Mutations in an antibody Fv modelled against the tautomerase PptA

Target, tautomerase PptA from Gammaproteobacteria: MPHVKIQHFPQVLSQSAKNTLAEEITRVITQALQCDAGVVSIAIEQVSADDWQTQVYRPEIENKKDSLIKVPNY

Starting antibody Fv: VH: EVKLLESGGGLVQPGGSQKLSCAASGFTFSNAFMSWVRQAPGKGLEWIGEIYLSGLKVNYTPSLKDKFIISRDNAKNTLYLQMSKVRSEDTALYYCARLFIQNKNYWGQGTTLTVSS VL: DIVMTQAAFSNPVTLGTSASISCRSSKSLDDPLLLTQLYWYLQKPGQSPQLLIYQDSKRYSGVPDRFSSSGSGTDFTLRISRVEAEDVGVYYCAQGNLYSMTFGGGTKLEIK

Backbone model:
């Protein structure tokens, strides 16, 4: 039951761009985790630069550092 | 029970066009990456390509890319293979398949295309 | 483009003995994310292909444990212990990556 959450600074993405992103990520997840595409969920959410530290960096990056498989350069 | 049923084969002249269909049931079709695989008489398996969930992207074997068009209609649970400018070497049994999920690997029985020379 | 190479025939085997089928890829199949995406299929006479082995060494559901696969990098072997008459057919190795699948030419298993 993989779940992917994508948080990013505000940027306009067309529905076509979101669909492409979702299907490419689903392809990678299903092959890497050997699971059915139907059990994959992907959410995308905009977070302002002013809110990044409190809503993303501390709770998802700093506090979960041991679970990161790719670390940021910041 | 999963079923994949190919149709639309038969006899076609060199240079002609043909469209094959695959009716799917027994699983959620729109959640499956689907493939076409062909097998010429007495020969091995050749993967043609794979279509993504909504049909927005198709990956093809490079040498076949300009010859085949894979499409899908999720409302009808149907996969399609459009062929153009067929040649005698396109004579083959054409399989509809779900390939990349280890516990949901499914194949149809195939439909035979014969290109008369 | 990854080419998968197999000999067209295995050595003929006596029922109840072991058989080995070799497969070689033109490039290493080692992948740090996807692991080794190597597959083995059996096509029995007059039937559609059936998956035996996926992701290098994992048996597909319902496949008996007398089927096993080993190898890494570019060299892979399917081993069949206690060969039965129903094992007759053509064995294909295949690689699958995010963008393509490539089959070997197939190896016919023959019984004496």
């Amino acid at each position: 039951m993989p779940h992917v959450k994508i948080q990013h600074f505000p940027q306009v993405l067309s529905q076509s761009a979101k669909n492409t992103l979702a299907e490419e990520i689903t392809r990678v997840i299903t092959q890497a985790l050997q699971c059915d595409a139907g059990v994959v969920s992907i959410a995308i959410e905009q977070v302002s630069a002013d809110d990044w530290q409190t809503q993303v960096y501390r709770p998802e990056i700093e506090n979960k550092k041991d679970s990161l498989i790719k670390v940021p350069n910041y | 029970e999963v079923k994949l049923l190919e149709s639309g084969g038969g006899l076609v002249q060199p240079g002609g066009s043909q469209k094959l269909s695959c009716a799917a049931s027994g699983f959620t079709f729109s959640n499956a990456f689907m493939s076409w695989v062909r097998q010429a008489p007495g020969k091995g398996l050749e993967w043609i390509g794979e279509i993504y969930l909504s049909g927005l992207k198709v990956n093809y074997t490079p040498s076949l890319k300009d010859k085949f068009i894979i499409s899908r209609d999720n409302a009808k649970n149907t996969l399609y293979l459009q062929m153009s400018k067929v040649r005698s070497e396109d004579t083959a049994l054409y399989y509809c398949a779900r390939l990349f999920i280890q516990n949901k690997n499914y194949w149809g029985q195939g439909t035979t295309l014969t290109v008369s020379s | 483009d990854i080419v998968m190479t197999q000999a067209a025939f295995s050595n003929p085997v006596t029922l109840g003995t072991s058989a080995s089928i070799s497969c070689r890829s033109s490039k290493s199949l080692d992948d740090p994310l996807l692991l080794t995406q190597l597959y083995w299929y059996l096509q029995k006479p007059g039937q559609s292909p059936q998956l035996l082995i996926y992701q290098d060494s994992k048996r597909y559901s319902g496949v008996p444990d007398r089927f096993s696969s080993s190898g890494s990098g570019t060299d892979f072997t399917l081993r069949i212990s206690r060969v039965e008459a129903e094992d007759v057919g053509v064995y294909y190795c295949a690689q699958g990556n995010l963008y393509s699948m490539t089959f070997g030419g197939g190896t016919k298993l023959e019984i004496k």

The site was largely helical and included E23, E24, T26, R27, V28, Q31 and A32, followed by a loop (Q34, C35, D36) and then A37 and G38. Target residues carry no prefix here, while H: and L: mark the antibody's heavy and light chains, each numbered sequentially rather than by an antibody scheme. Every structure was predicted, and every statement about binding was inferred from those predictions without measurement.

In the starting design, CDR-H2 faced E23 and E24, while H:F33, H:Y52 and H:F100 surrounded R27, which formed a salt bridge with H:E50. CDR-H3 reached Q34 and D36, and the light chain covered the stretch from R27 to Q34. Each mutant was made from the best design so far and compared with it.

The framework mutation L:Y54R left the modelled interface about the same. The tyrosine had only grazed Q34, whereas the arginine hydrogen-bonded to it. However, H:F33 lost touch with T26, and L:Q37 and L:G96 lost contacts with Q31, which may have offset the new bond. The mutation was not kept.

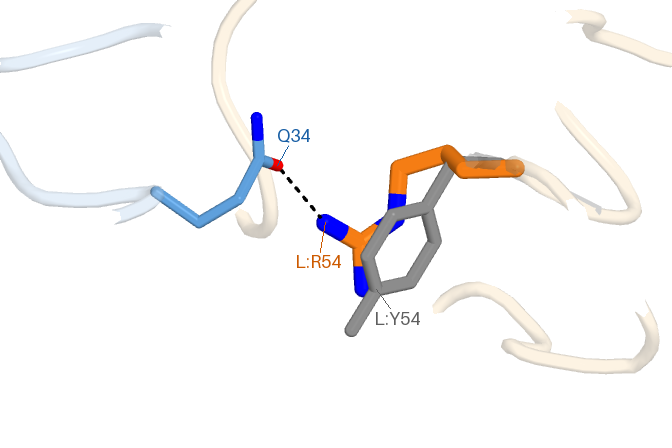
L:Y54R beside Q34, with the old side chain in gray, the new one in orange and target residues in blue. These views use one predicted model apiece and draw its polar contacts as dashes; the text counts only contacts that most of the models share.

With L:G96Q, in CDR-L3, the modelled interface improved. Glutamine made the same backbone hydrogen bond to Q31 as glycine, so the differences lay elsewhere. L:L35 settled against A32, L:Y54 against Q34 and L:L98 against R27, while L:L34 left Q31 and A32, and H:Y52 left E24. Replacing a flexible glycine may have steadied the loop and reseated its neighbours. This mutant became the best design so far.

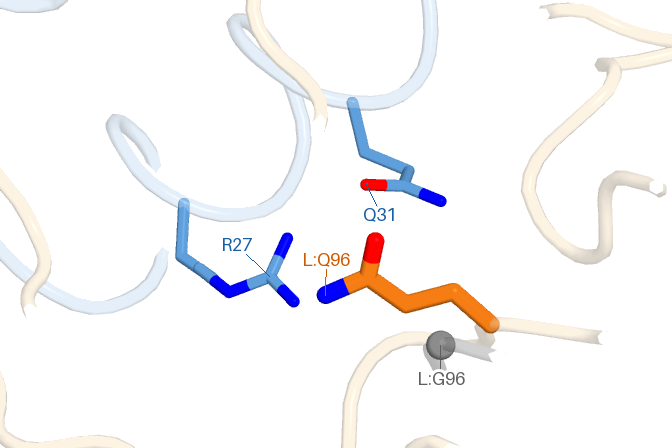
L:G96Q with R27 and Q31.

H:F33D, in CDR-H1, made the modelled interface deteriorate sharply. The phenylalanine had rested against T26 and R27, and with aspartate the antibody could no longer be placed reliably on the target. Although an acid might seem a natural partner for R27, a short charged side chain probably could not replace the broad surface of the ring. Phenylalanine was retained.

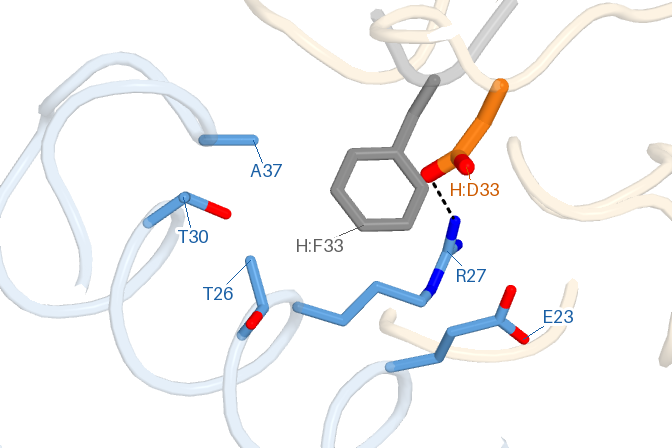
H:F33D among E23, T26, R27, T30 and A37.

The triple mutant H:Y52F/L56N/F100S improved the modelled interface. In CDR-H2, H:F52 lay against E23 and R27 as the tyrosine had, and also reached E24. H:N56 brushed T20 and E23, where leucine had made no consistent contact. In CDR-H3, H:F100 had touched R27 and Q31 and bonded to Q34 through its backbone; the small serine instead offered a hydrogen bond to D36, a good match of hydroxyl and carboxylate. Among other shifts, H:F33 gained A37 and H:K104 lost its salt bridge with D36. No single mutation could be credited, and all three were carried forward.

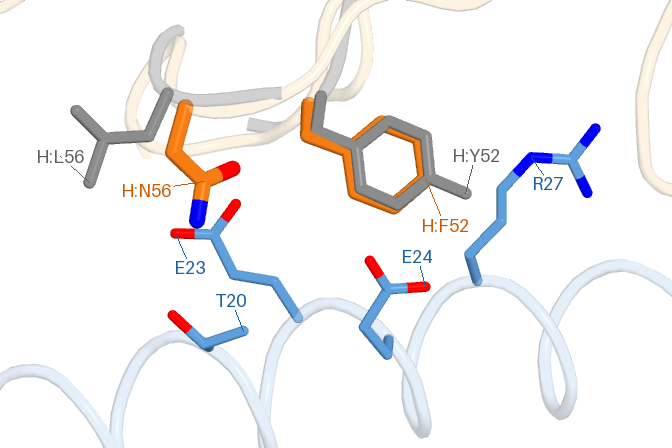
H:Y52F and H:L56N with T20, E23, E24 and R27.

A large deterioration of the modelled interface followed H:F52L/R98Y with L:L98E. No dependable binding mode was predicted. The mutations removed the ring spanning E23, E24 and R27, the CDR-H3 arginine that formed a salt bridge with D36, and the CDR-L3 leucine beside V28 and Q31. Any of these losses could have been responsible, and the set was discarded.

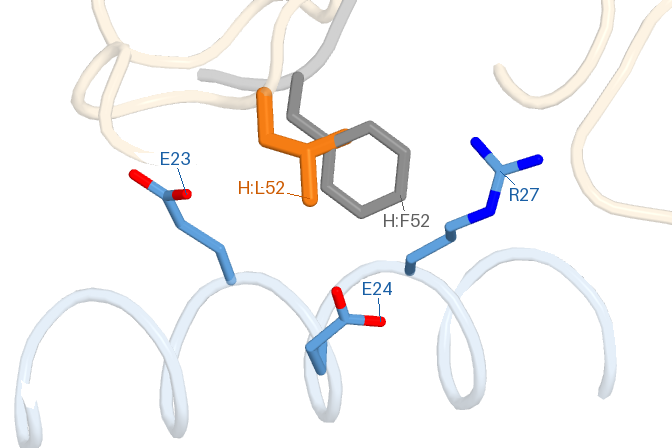
H:F52L with E23, E24 and R27.

L:L98I produced no appreciable change in the modelled interface. Leucine had contacted both V28 and Q31, and isoleucine kept only Q31. This suggested that the position tolerated a differently branched hydrophobic residue and that the V28 contact was not essential. The best design so far kept its leucine.

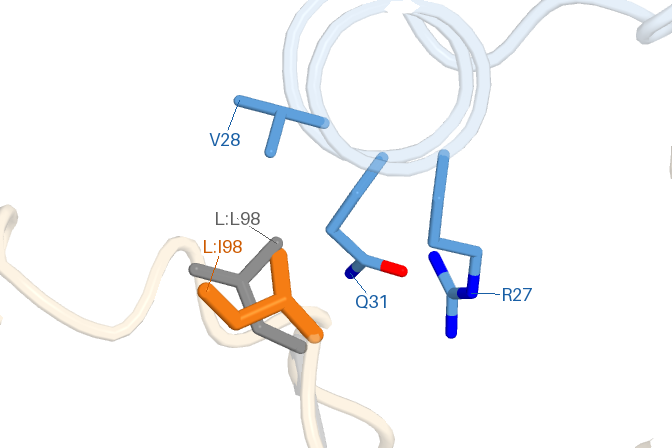
L:L98I with R27, V28 and Q31.

When H:F33V/E50D/L53I was introduced, the modelled interface deteriorated greatly. The position of the antibody became uncertain, so no new contacts could be assigned. Valine removed the ring lying against T26, R27 and A37. Aspartate kept the charge of H:E50 but had less reach toward R27, and isoleucine moved a branch closer to the backbone that bonded to E23. Each substitution preserved broad chemical character while altering shape, but their effects could not be separated. None was adopted.

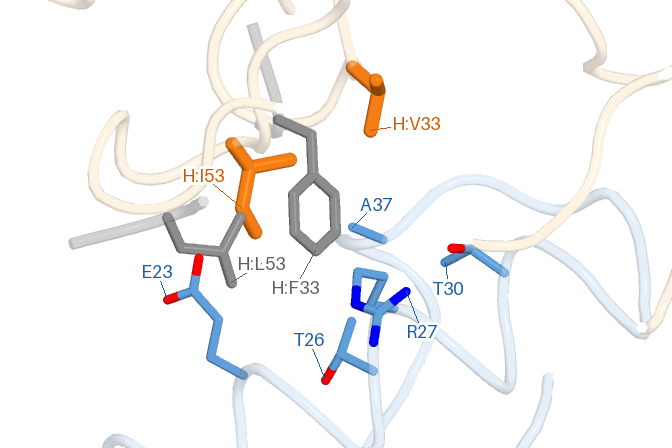
H:F33V and H:L53I with E23, T26, R27, T30 and A37.

H:F33L alone also caused a severe deterioration of the modelled interface. The contacts with T26, R27 and A37 gave way to a complex that could not be predicted with confidence. Because leucine is hydrophobic and fairly large, hydrophobicity alone appeared insufficient. Taken with the aspartate and valine mutants, this pointed to a need for the size and flat face of an aromatic ring, which can lie along an arginine side chain. H:F33 stayed.

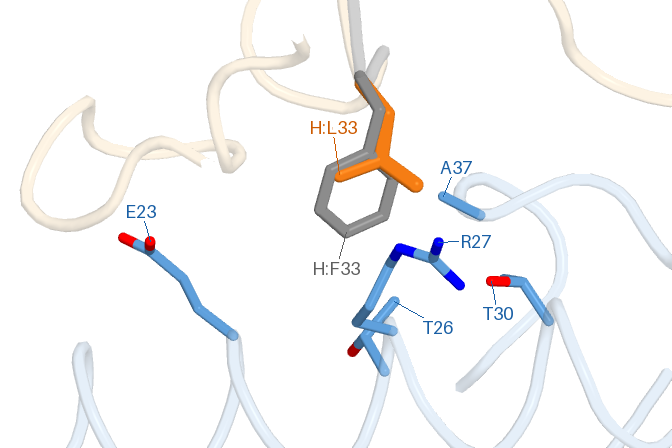
H:F33L among E23, T26, R27, T30 and A37.

For H:L53R, the modelled interface deteriorated markedly. Leucine had nestled against E23 and hydrogen-bonded to it through the backbone, whereas the mutant had no well-defined placement. A positive charge near E23 was thus no guarantee of a gain. The position may have required the particular shape of leucine, a reading also compatible with the earlier mutant containing isoleucine. The arginine was rejected.

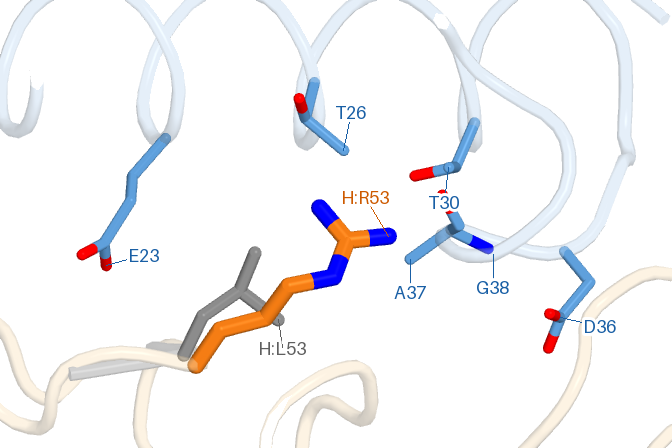
H:L53R laid onto the earlier design's pose, with E23, T26, T30, D36, A37 and G38.

L:Y39H, in CDR-L1, led to a steep deterioration of the modelled interface. The tyrosine had hydrogen-bonded to Q34, but histidine made no lasting contact with the target, probably because it was too short. The heavy chain's contacts shifted too: H:S100 lost its bond to D36 and H:F33 left A37, and new contacts with G38, E24 and Q34 evidently did not compensate. Tyrosine was kept.

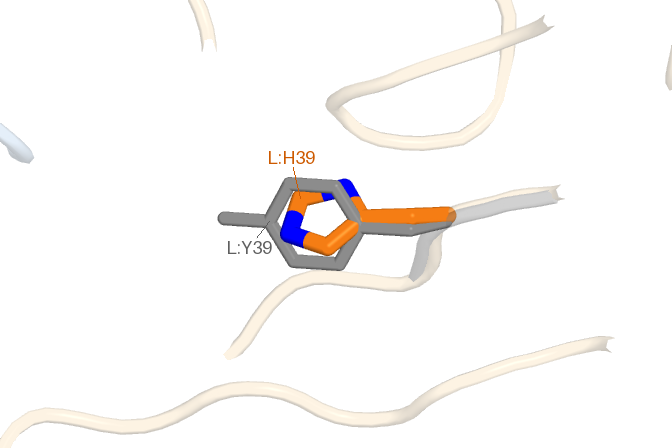
L:Y39H, with the previous binder laid onto the new pose and no target residue near enough to be drawn.

The modelled interface responded to L:L35E by deteriorating drastically. This CDR-L1 leucine had covered A32 while its backbone bonded to Q31, and with glutamate no trustworthy arrangement emerged. The methyl group of alanine offers nothing to a carboxylate, so the likely cost was a charge placed against a nonpolar patch. The mutation was dropped.

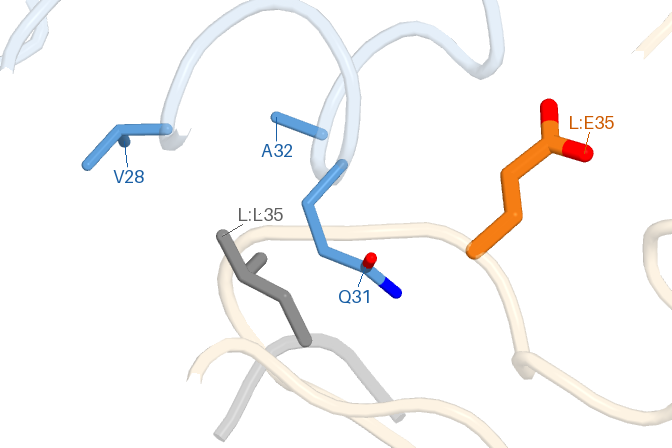
L:L35E laid onto the earlier design's pose, with V28, Q31 and A32.

L:L35M/Q37F, both in CDR-L1, brought an improvement in the modelled interface. Methionine preserved the backbone bond to Q31 and the contact with A32, and its side chain also lay against Q31. L:Q37 had touched only Q34, whereas phenylalanine spanned Q31 and Q34. Glutamine has methylene groups and a flat amide that nonpolar side chains can cover, so fuller burial of Q31 was a plausible explanation. The individual contributions were unresolved, and the pair joined the best design so far.

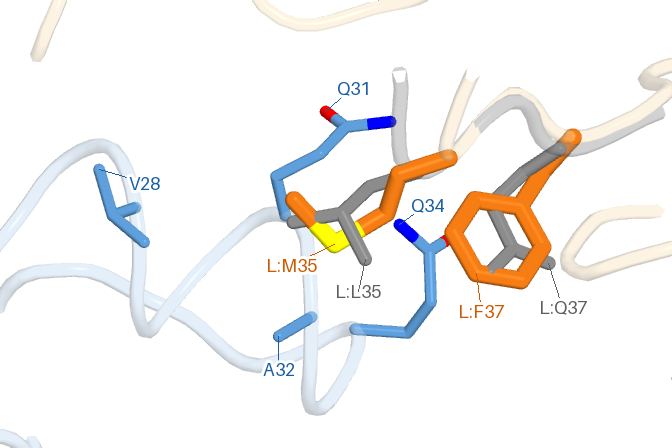
L:L35M/Q37F with V28, Q31, A32 and Q34.

After H:K57T, in CDR-H2, the modelled interface improved. Lysine had formed a salt bridge with E24. Threonine gave this up but hydrogen-bonded to both E23 and E24 through its side chain, and to E23 through its backbone. In addition, H:L53 reached T26, H:S54 reached N19, and H:N56 bonded to the backbone of S16. The shorter residue seemed to let the whole loop sit closer to the helix, which outweighed the lost charge pair. It was carried forward.

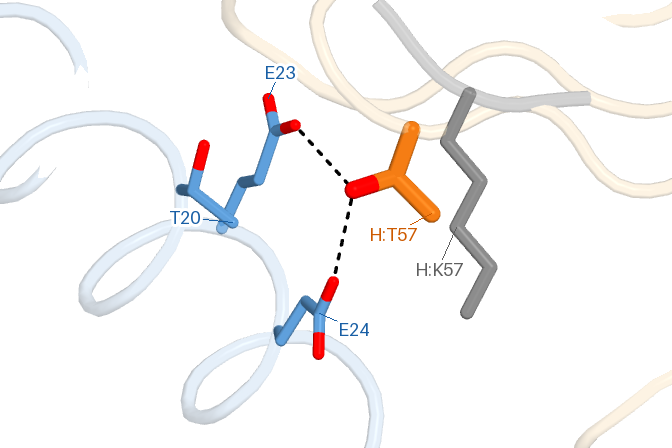
H:K57T with T20, E23 and E24.

L:Q55E, in CDR-L2, resulted in a strong deterioration of the modelled interface. Glutamate lay against Q34 just as glutamine had, and the only loss was the side-chain contact of L:M35 with Q31. The contacts did not explain so large an effect, although an unpaired charge at the interface may have contributed. Glutamine remained.

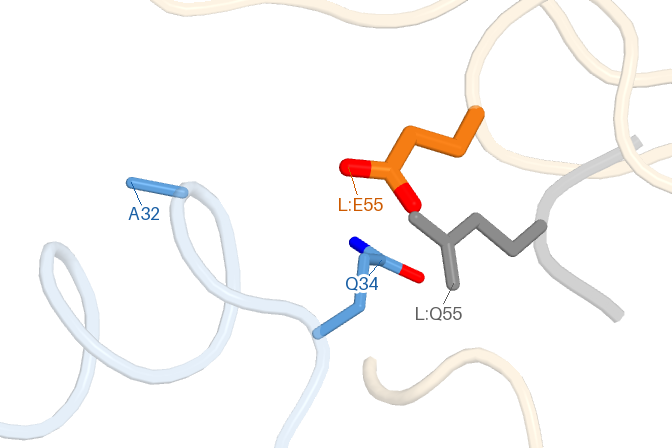
L:Q55E with A32 and Q34.

Combining H:E50W/N56F with L:Q55N made the modelled interface deteriorate substantially. The mutant could not be positioned with any certainty. Tryptophan eliminated the salt bridge with R27, and asparagine shortened the side chain touching Q34. Phenylalanine could not reproduce the side-chain hydrogen bonds that H:N56 by then made to S16 and T20. The damage could not be assigned to one mutation, and all were set aside.

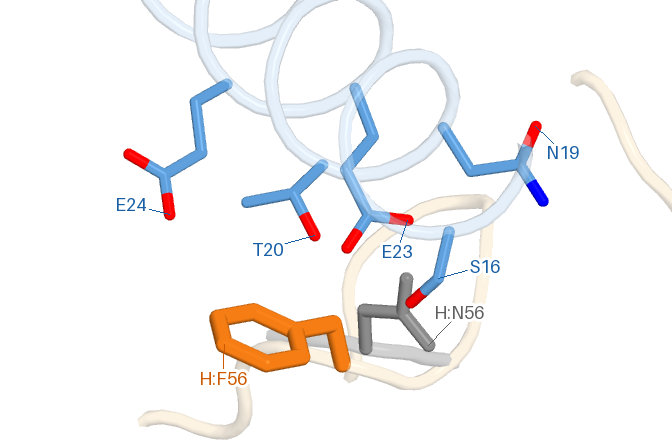
H:N56F laid onto the earlier design's pose, with S16, N19, T20, E23 and E24.

H:F52Y/N56L with L:F37Q restored the starting residues at these positions, and the modelled interface deteriorated by a wide margin. H:Y52 touched the same residues as phenylalanine. H:L56 merely leaned against T20, without the hydrogen bonds of asparagine to S16, T20 and E23. L:Q37 kept Q34 but lost Q31, and H:S54 lost N19. The contacts therefore implicated H:56 and L:37 more than H:52, though none was tested alone. The reversions were not kept.

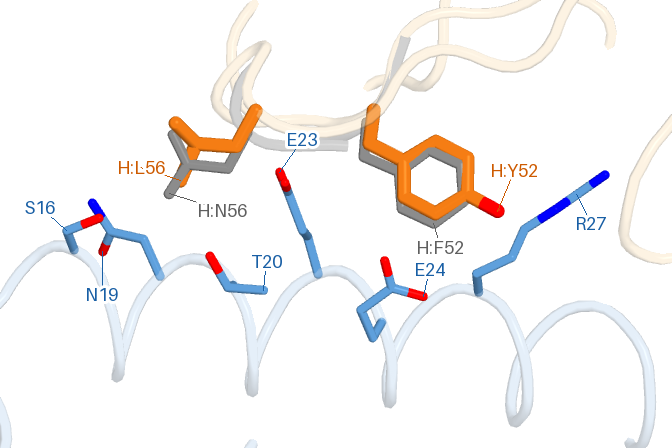
H:F52Y/N56L with S16, N19, T20, E23, E24 and R27.

The best design overall carried H:Y52F/L56N/K57T/F100S and L:L35M/Q37F/G96Q. Its modelled interface was greatly improved over the start, although it was predicted with only moderate confidence.

Final antibody Fv: VH: EVKLLESGGGLVQPGGSQKLSCAASGFTFSNAFMSWVRQAPGKGLEWIGEIFLSGNTVNYTPSLKDKFIISRDNAKNTLYLQMSKVRSEDTALYYCARLSIQNKNYWGQGTTLTVSS VL: DIVMTQAAFSNPVTLGTSASISCRSSKSLDDPLLMTFLYWYLQKPGQSPQLLIYQDSKRYSGVPDRFSSSGSGTDFTLRISRVEAEDVGVYYCAQQNLYSMTFGGGTKLEIK

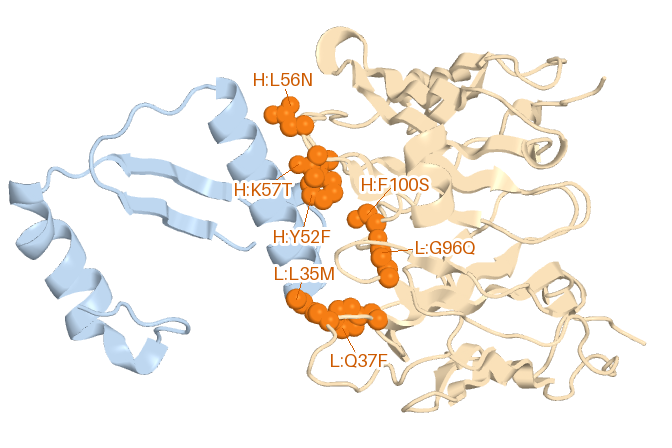
The whole final complex, with the target in pale blue, the binder in pale orange and side chains that differ from the start as orange spheres.

Overall, the predictions favored a closely fitting CDR-H2 against the acidic end of the site, with leucine at H:53 and small polar residues (H:S54, H:N56, H:T57) hydrogen-bonding to S16, T20, E23 and E24. Around R27 they favored aromatic rings, most clearly H:F33 and probably H:F52, with glutamate at H:50. Q31, A32 and Q34 were best served by the nonpolar L:M35 and L:F37, the long hydrogen-bonding L:Y39 and the neutral L:Q55, with glutamine preferred to glycine at L:96. D36 was met by H:R98 and H:S100. The support for H:50, H:52, H:56, H:98, H:100, L:37 and methionine at L:35 came only from contacts and combined mutants, while L:54 and L:98 each tolerated a substitution. The predictions argued against losing the ring at H:33, shortening L:39, and introducing a charge at H:33, H:53, L:35 or L:55, even where an opposite charge lay nearby on the target.